Designing a nanobody against a DinB family protein

The target is a DinB family protein from a Planctomycetota bacterium.

Target sequence: MSETDPEKLAERYIAAVDAFDERMRSVPSELVDYRENSESWSARDIALHVADVDQLLGLRLRQILSDESPNLAAINTSANILRLRKARVDRALALEILASTSAMNAALVEILTPDEIARKGHHPHGHDVTAGDIAVFLAMHIEAHVKQIARVLKAAQAR

Starting nanobody, numbered sequentially along the chain: QVQLQESGGGLVQPGGSLRLSCAASGFTDGLAAMGWFRQAPGKEREFVAASNWRFGTTNYADSVKGRFTISTDNAKNTVYLQMNSLNSGDTAVYYCAARRNPYVRVERPRYYRYWGQGTQVTVSS

The two are predicted to dock like this:
């Protein structure tokens, strides 16, 4: 019943993934690369970023569950988006990666015990996070980007 | 948004047969699986059957194996449930469900994003 119920966390996360998939597929192919300016992301950029971060958060979850107080993995997500854009990775691949990684991450989340939920890792920014925090972040990150796709598409259609 | 519409429910005698259908409409691009769940009064919603056309697989709850068959027509947006050898334990509201992720567990109702309104099946002598 709380946000820390592992089965409810997994449900929220998978619902967010499905919403993201639906919204991303709805972006017309002629608009998928639209950017408001050189500092903005396109819908394609958002898909690539979400797939990347899902993998990163999934790795951090596994680190916390398998190691004692691990130093959690880090990547420069902004720099990585530039590389993925240059590589011309299609949104379809990003959606496929997200569907598969999220299913495995959700399977781990739904069986978290109270002790596991409280297990800690050391975040790159110098504070501790728990496996429970990662489980919430898996969903919240995607939820935010669903809203971002809607804004980008609206801007693209208004031009 | 995806809308699901069930049909084919009704009253049937023990040992009889019934065929349910469920049509998906709206933005159906990317749907990967559809299935059936049921809920008897005072009980939790339970898995009945699912078709994952992404991988060409079907799954059945043990309580219905050999009696129920899930199928699709050539259009991937309609699923059918043929229910044979019905007994009183099959009385329930039957719900169609759909999702986009082909990899998550098929029997977990919480992993289905889209749901129909339900159709009543009553097995009574």
């Amino acid at each position: 019943m709380s946000e820390t119920d592992p089965e409810k966390l997994a449900e929220r996360y998978i619902a967010a993934v499905d919403a993201f998939d639906e919204r991303m597929r709805s972006v017309p192919s002629e608009l998928v690369d639209y950017r408001e300016n050189s500092e903005s992301w396109s819908a394609r950029d958002i898909a690539l970023h979400v797939a990347d971060v899902d993998q990163l958060l999934g790795l951090r979850l596994r680190q916390i569950l398998s190691d004692e107080s691990p130093n959690l993995a880090a990547i420069n997500t902004s720099a990585n988006i530039l590389r993925l854009r240059k590589a011309r990775v299609d949104r379809a691949l990003a959606l496929e990666i997200l569907a598969s990684t999220s299913a495995m991450n959700a399977a781990l989340v739904e069986i978290l015990t109270p002790d596991e939920i409280a297990r800690k890792g050391h975040h790159p920014h110098g504070h501790d996070v728990t496996a429970g925090d990662i489980a919430v972040f898996l969903a919240m990150h995607i939820e935010a980007h669903v809203k971002q796709i809607a804004r980008v598409l609206k801007a693209a259609q208004a031009r | 948004q995806v809308q699901l519409q069930e049909s084919g429910g009704g009253l049937v005698q023990p040992g009889g047969s019934l065929r349910l259908s469920c049509a998906a409409s709206g933005f159906t691009d990317g749907l990967a699986a559809m299935g059936w769940f049921r809920q008897a009064p005072g009980k939790e919603r339970e898995f009945v059957a699912a078709s994952n056309w992404r991988f060409g697989t079907t799954n059945y709850a043990d309580s219905v194996k050999g009696r129920f068959t899930i199928s699709t027509d050539n259009a991937k947006n309609t699923v059918y449930l043929q229910m044979n050898s019905l007994n009183s334990g099959d009385t329930a509201v039957y719900y169609c469900a759909a999702r986009r992720n082909p990899y998550v567990r098929v029997e977990r109702p919480r992993y289905y994003r889209y749901w129909g309104q339900g159709t009543q099946v009553t097995v009574s002598s």

Every structure and binding effect described here is computed rather than measured.

1. Variant Y103E is predicted to be a severely compromised binder, so the starting design remains the parent sequence. In the binder's CDR3, Y103 hydrogen-bonds to target E96 and lies against target E96, A99 and S100. The variant has no reliable modelled pose, but glutamate plausibly fails by removing the ring and bringing a negative charge near E96.

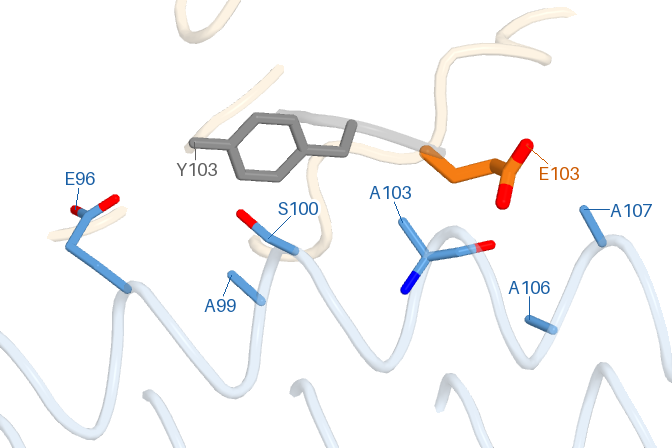
Y103E near target E96, A99, S100 and A103, with the old side chain gray, the new one orange and target residues blue. Only one of the repeated predictions is pictured each time, with dashes for its possible hydrogen bonds; some don't hold up in repeat predictions, and the text doesn't count them.

2. Owing to F27N, D29R, N101Y and Y114W together, the predicted complex weakens greatly, and the parent sequence stays. In CDR1, F27 rests on target E22, R25 and S26, while D29 grazes R25. In CDR3, N101 hydrogen-bonds to target S102 and the A99 backbone, and Y114 to target E22. Any of these could be disrupted, and with no dependable pose the cause remains open.

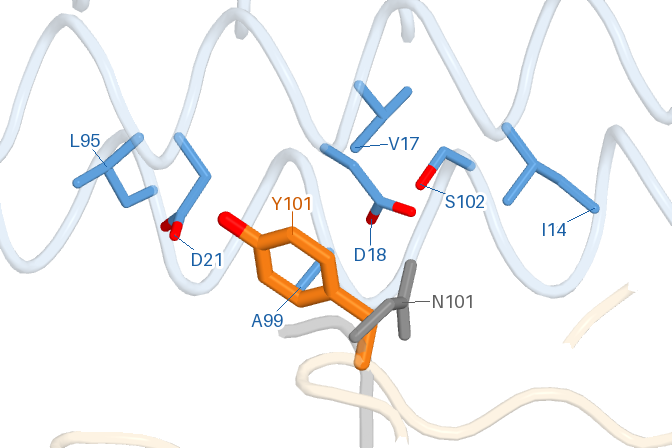
N101Y with target I14, D18, A99 and S102.

3. R100Y with N101Q receives a strongly unfavorable binding prediction and is dropped. Binder R100 forms salt bridges with target D21 and E22, which neutral tyrosine cannot do. Glutamine keeps the amide of binder N101 but extends it by one carbon, perhaps too far for the same hydrogen bonds. The candidate cannot be placed with confidence, and either change could be responsible.

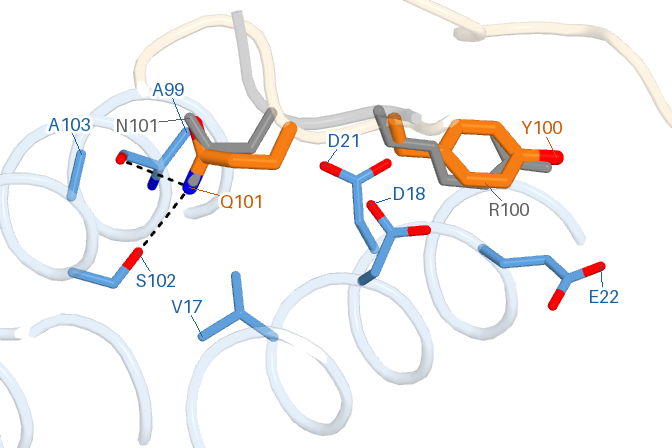
R100Y and N101Q with target D18, D21, E22, A99 and S102.

4. The binder with Y103F, V104Y, Y111N and R113H should bind far less avidly than the parent sequence, which is retained. These CDR3 changes remove the hydroxyl that reaches target E96, enlarge the valine resting on target I14 and A103, take away the ring covering target A10 and I14, and replace an arginine paired with target E22. No clear pose emerges to show which matters most.

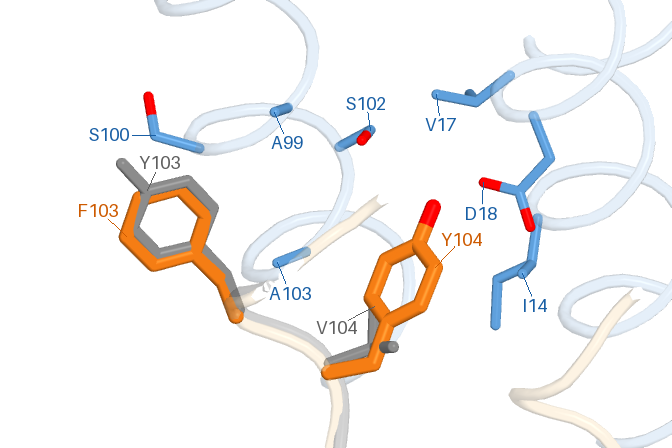
Y103F and V104Y with target I14, A99, S100 and A103.

5. With Y103S, the predicted hold on the target loosens, and the change is discarded. Serine only brushes target A103, giving up the tyrosine's contacts with target E96, A99 and S100. Binder N101 and P102 find new contacts, but N101 loses its bond to the target A99 backbone and binder R100 its salt bridge to E22. A hydroxyl seems insufficient without the ring's reach and surface.

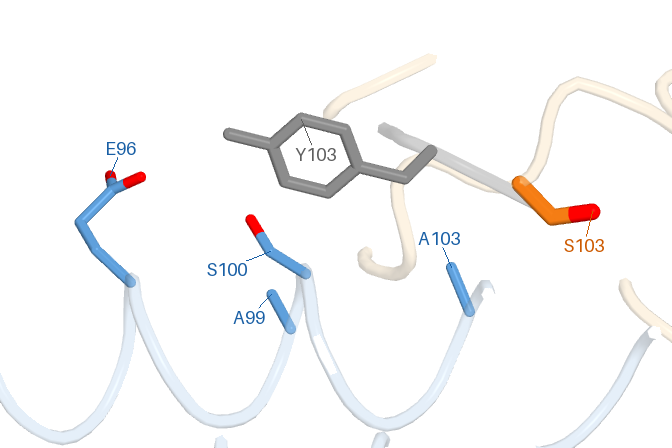
Y103S with target E96, A99, S100 and A103.

6. Variant R100G behaves as a poorer binder in the prediction and is set aside. Glycine makes no lasting contact where arginine lay along target D18, D21 and E22. Binder F27 also leaves target E22, R25 and S26, although binder Y111 gains contact with target E11. This single change suggests that the arginine both complements the acidic patch and helps keep CDR1 seated.

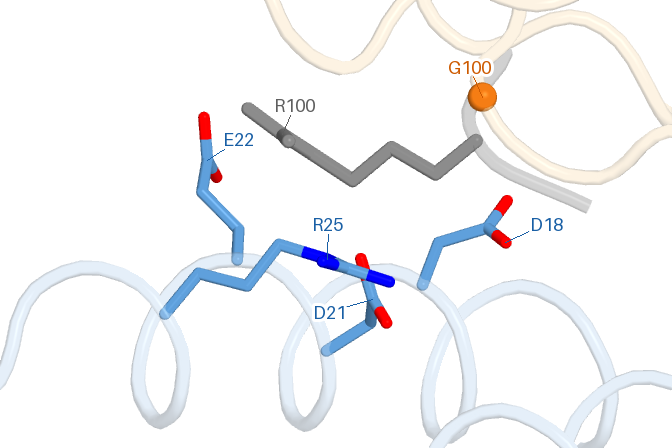
R100G with target D18, D21, E22 and R25.

7. Owing to M34Y, F55L, R100N and V104S, the modelled complex weakens, so the parent sequence stands. Binder positions 34 (CDR1) and 55 (CDR2) have no stable target contact before or after. Binder N100 hydrogen-bonds to target D21 but cannot form salt bridges, and binder S104 only skims target I14 and A103. Binder F27 and N101 lose contacts too. Lost charge and lost hydrophobic packing may both contribute.

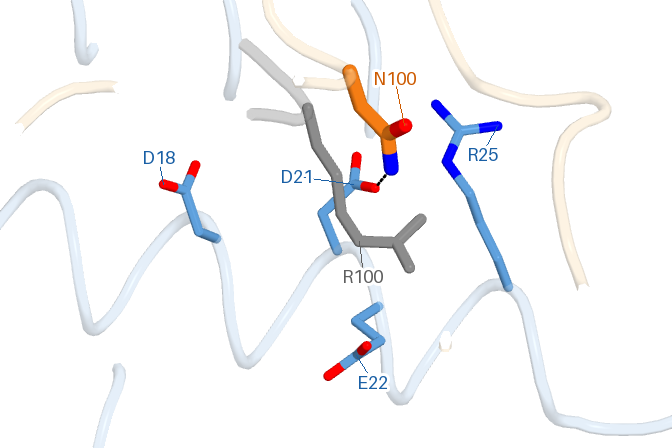
R100N with target D18, D21, E22 and R25.

8. For R99W, P102E, R108I and R113K, the computed effect on binding is strongly unfavorable, and none is kept. In the parent sequence, binder R99 and P102 lightly touch target D18 and A99, respectively. Binder R108 pairs with target E7 and E110, and binder R113 with E22. Removing positive charge and adding negative charge may suit this acidic surface poorly, but there is no trustworthy pose to check.

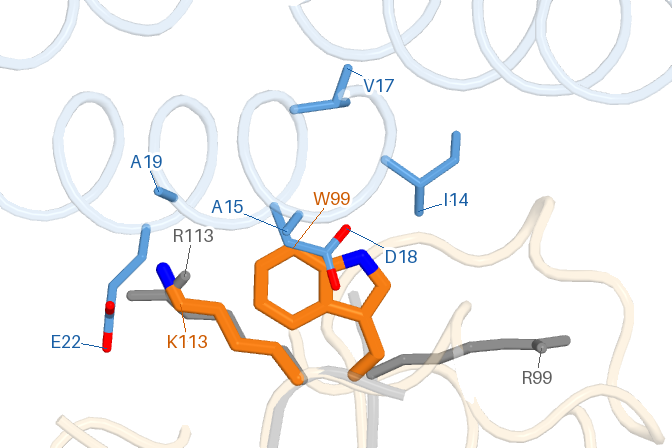
R113K and R99W, laid onto the parent sequence's pose, with target I14, A15, D18 and E22.

9. The binder with R100N, V104S, R105G and Y111F should bind much less avidly than the parent sequence and is not carried forward. It repeats two changes from candidate 7 and also removes two links to target E110: the salt bridge from binder R105 and the hydrogen bond from binder Y111. The losses may compound, though the model settles on no pose and none is isolated.

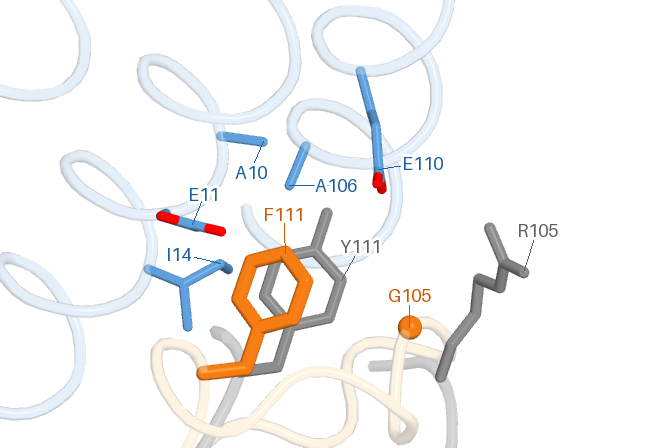
Y111F and R105G with target A10, I14 and E110.

10. With Y111A, the computed hold loosens, and the tyrosine stays. Its ring covers target A10 and I14 while its hydroxyl bonds to target E110. Alanine makes only glancing contact with target I14 and D18, and binder N101 loses its bond to target S102. Tyrosine probably suits this spot because it serves both a nonpolar patch and a neighboring acid.

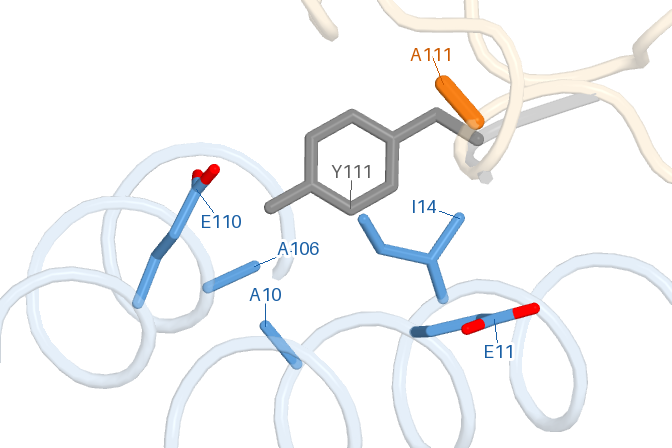
Y111A with target A10, E11, I14 and E110.

11. The variant with R99G, R100S, V104S and P109L is predicted to be a badly compromised binder and is dropped. Binder R99 and P109 contribute little or no direct contact, but the other changes remove the arginine at target D21 and E22 and the valine on target I14 and A103. Adding glycine and removing proline might also make CDR3 floppier. The pose is too uncertain to separate these explanations.

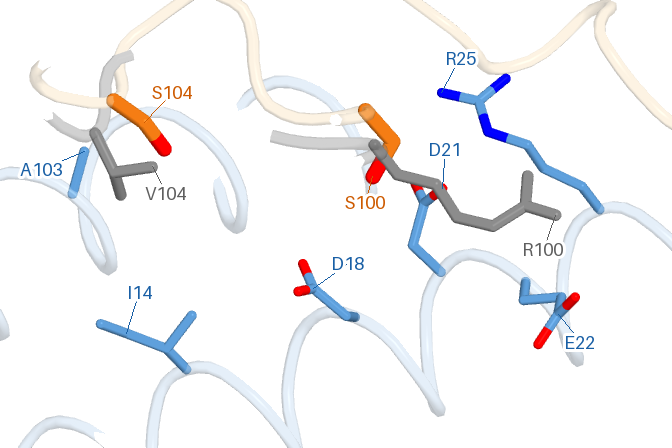
R100S and V104S with target I14, D21, E22 and A103.

12. Owing to F55L and R108K, the predicted complex strengthens, and this candidate becomes the parent sequence. Binder position 55 remains without steady contact. Binder K108 keeps the positive charge but loses the arginine's salt bridges to target E7 and E110, while binder R110 gains packing against E7. These contacts do not readily explain the gain, and neither change can take the credit alone.

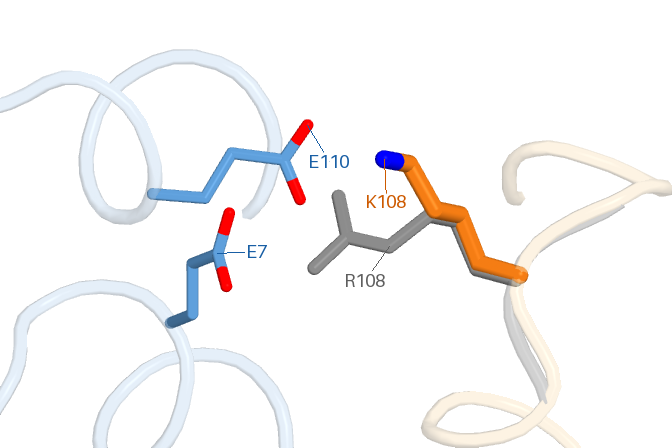
R108K with target E7 and E110.

13. R54Y with Y103R is evaluated as strongly unfavorable for predicted binding, leaving candidate 12 as the parent sequence. In CDR2, R54 forms a salt bridge with target E96, which the new tyrosine merely grazes. Binder R103 rests on target S100 but loses the old ring's contacts with target E96 and A99. Releasing E96 from both sides may explain the result, and arginine does not take up the tyrosine's role despite its complementary charge.

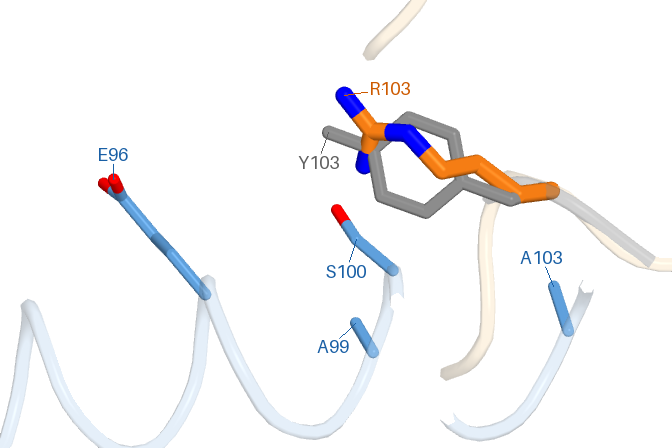
Y103R with target E96, A99, S100 and A103.

14. The binder with R113F should bind more avidly than the parent sequence, and it takes over that role. Arginine lay against target D18 and A19 and paired with E22, whereas phenylalanine packs against target I14, A15 and D18. Binder R100 gains a salt bridge to D18, and binder Y114 gains a hydrogen bond and packing there. Covering the nonpolar patch while neighbors satisfy the acid appears to outweigh the lost ion pair.

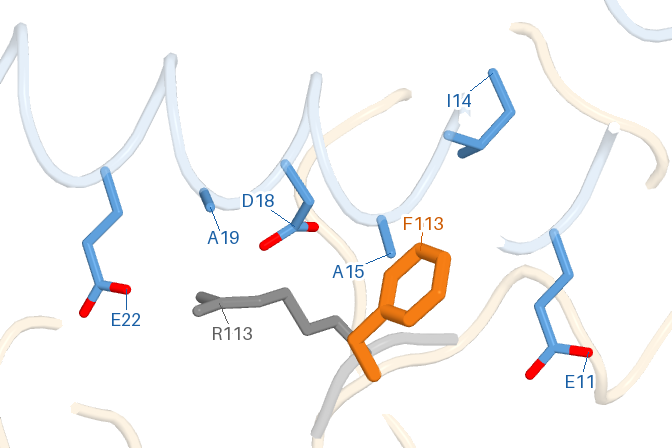
R113F with target I14, A15, D18 and E22.

15. With D29E, R105P, V106T and P109A, the predicted hold tightens, and all four are kept. The longer binder E29 packs against target R25, which aspartate only brushed. Binder position 105 gives up what had become a faint contact with target E110, and positions 106 and 109 still make no steady contact. Binder K108 now forms a salt bridge with E110. Better reach in CDR1 or a reshaped CDR3 could be responsible.

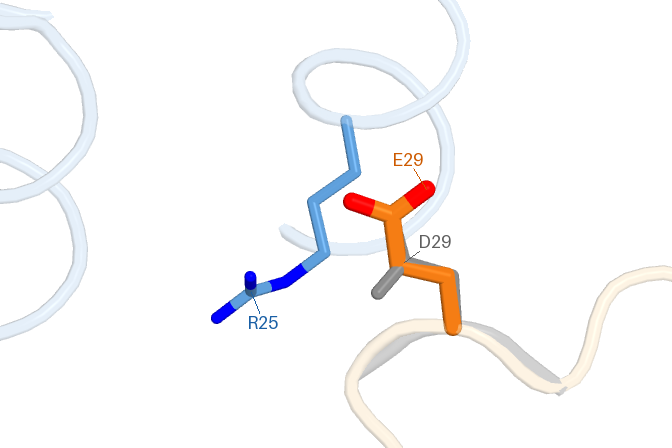
D29E with target R25.

Candidate 15 is the best design overall. It carries D29E, F55L, R105P, V106T, R108K, P109A and R113F, has a confidently modelled interface, and is predicted to bind far better than the start.

Final sequence: QVQLQESGGGLVQPGGSLRLSCAASGFTEGLAAMGWFRQAPGKEREFVAASNWRLGTTNYADSVKGRFTISTDNAKNTVYLQMNSLNSGDTAVYYCAARRNPYVPTEKARYYFYWGQGTQVTVSS

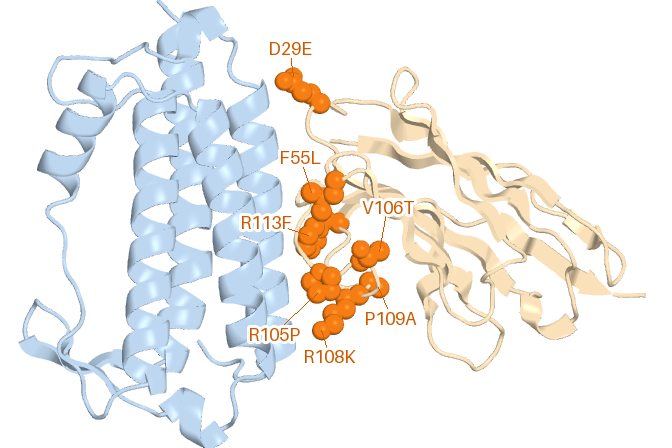
The final complex, with the target pale blue, the binder pale orange and side chains that differ from the start as orange spheres.

On this helical target surface, the predictions favor a CDR3 that covers nonpolar patches and pairs with the acids around them. Single changes give the firmest guidance. The binder does best with arginine at 100 for target D18 and E22, tyrosine at 103 for target E96, A99 and S100, tyrosine at 111 for target A10, I14 and E110, and phenylalanine at 113 for target I14 and A15.

Other preferences rest on contacts and grouped changes. The modelled interface uses binder F27 and E29 around target R25, a small hydrophobic V104 on target I14 and A103, and hydrogen bonds from binder N101 and Y114. Positive side chains at binder positions 54, 108 and 110 meet target E96, E110 and E7.

The predictions argue against stripping the side chain at binder position 100, shrinking either tyrosine at 103 or 111, or placing an acid at 103. They do not favor keeping every salt bridge, since at binder position 113 an aromatic ring is expected to serve better than arginine.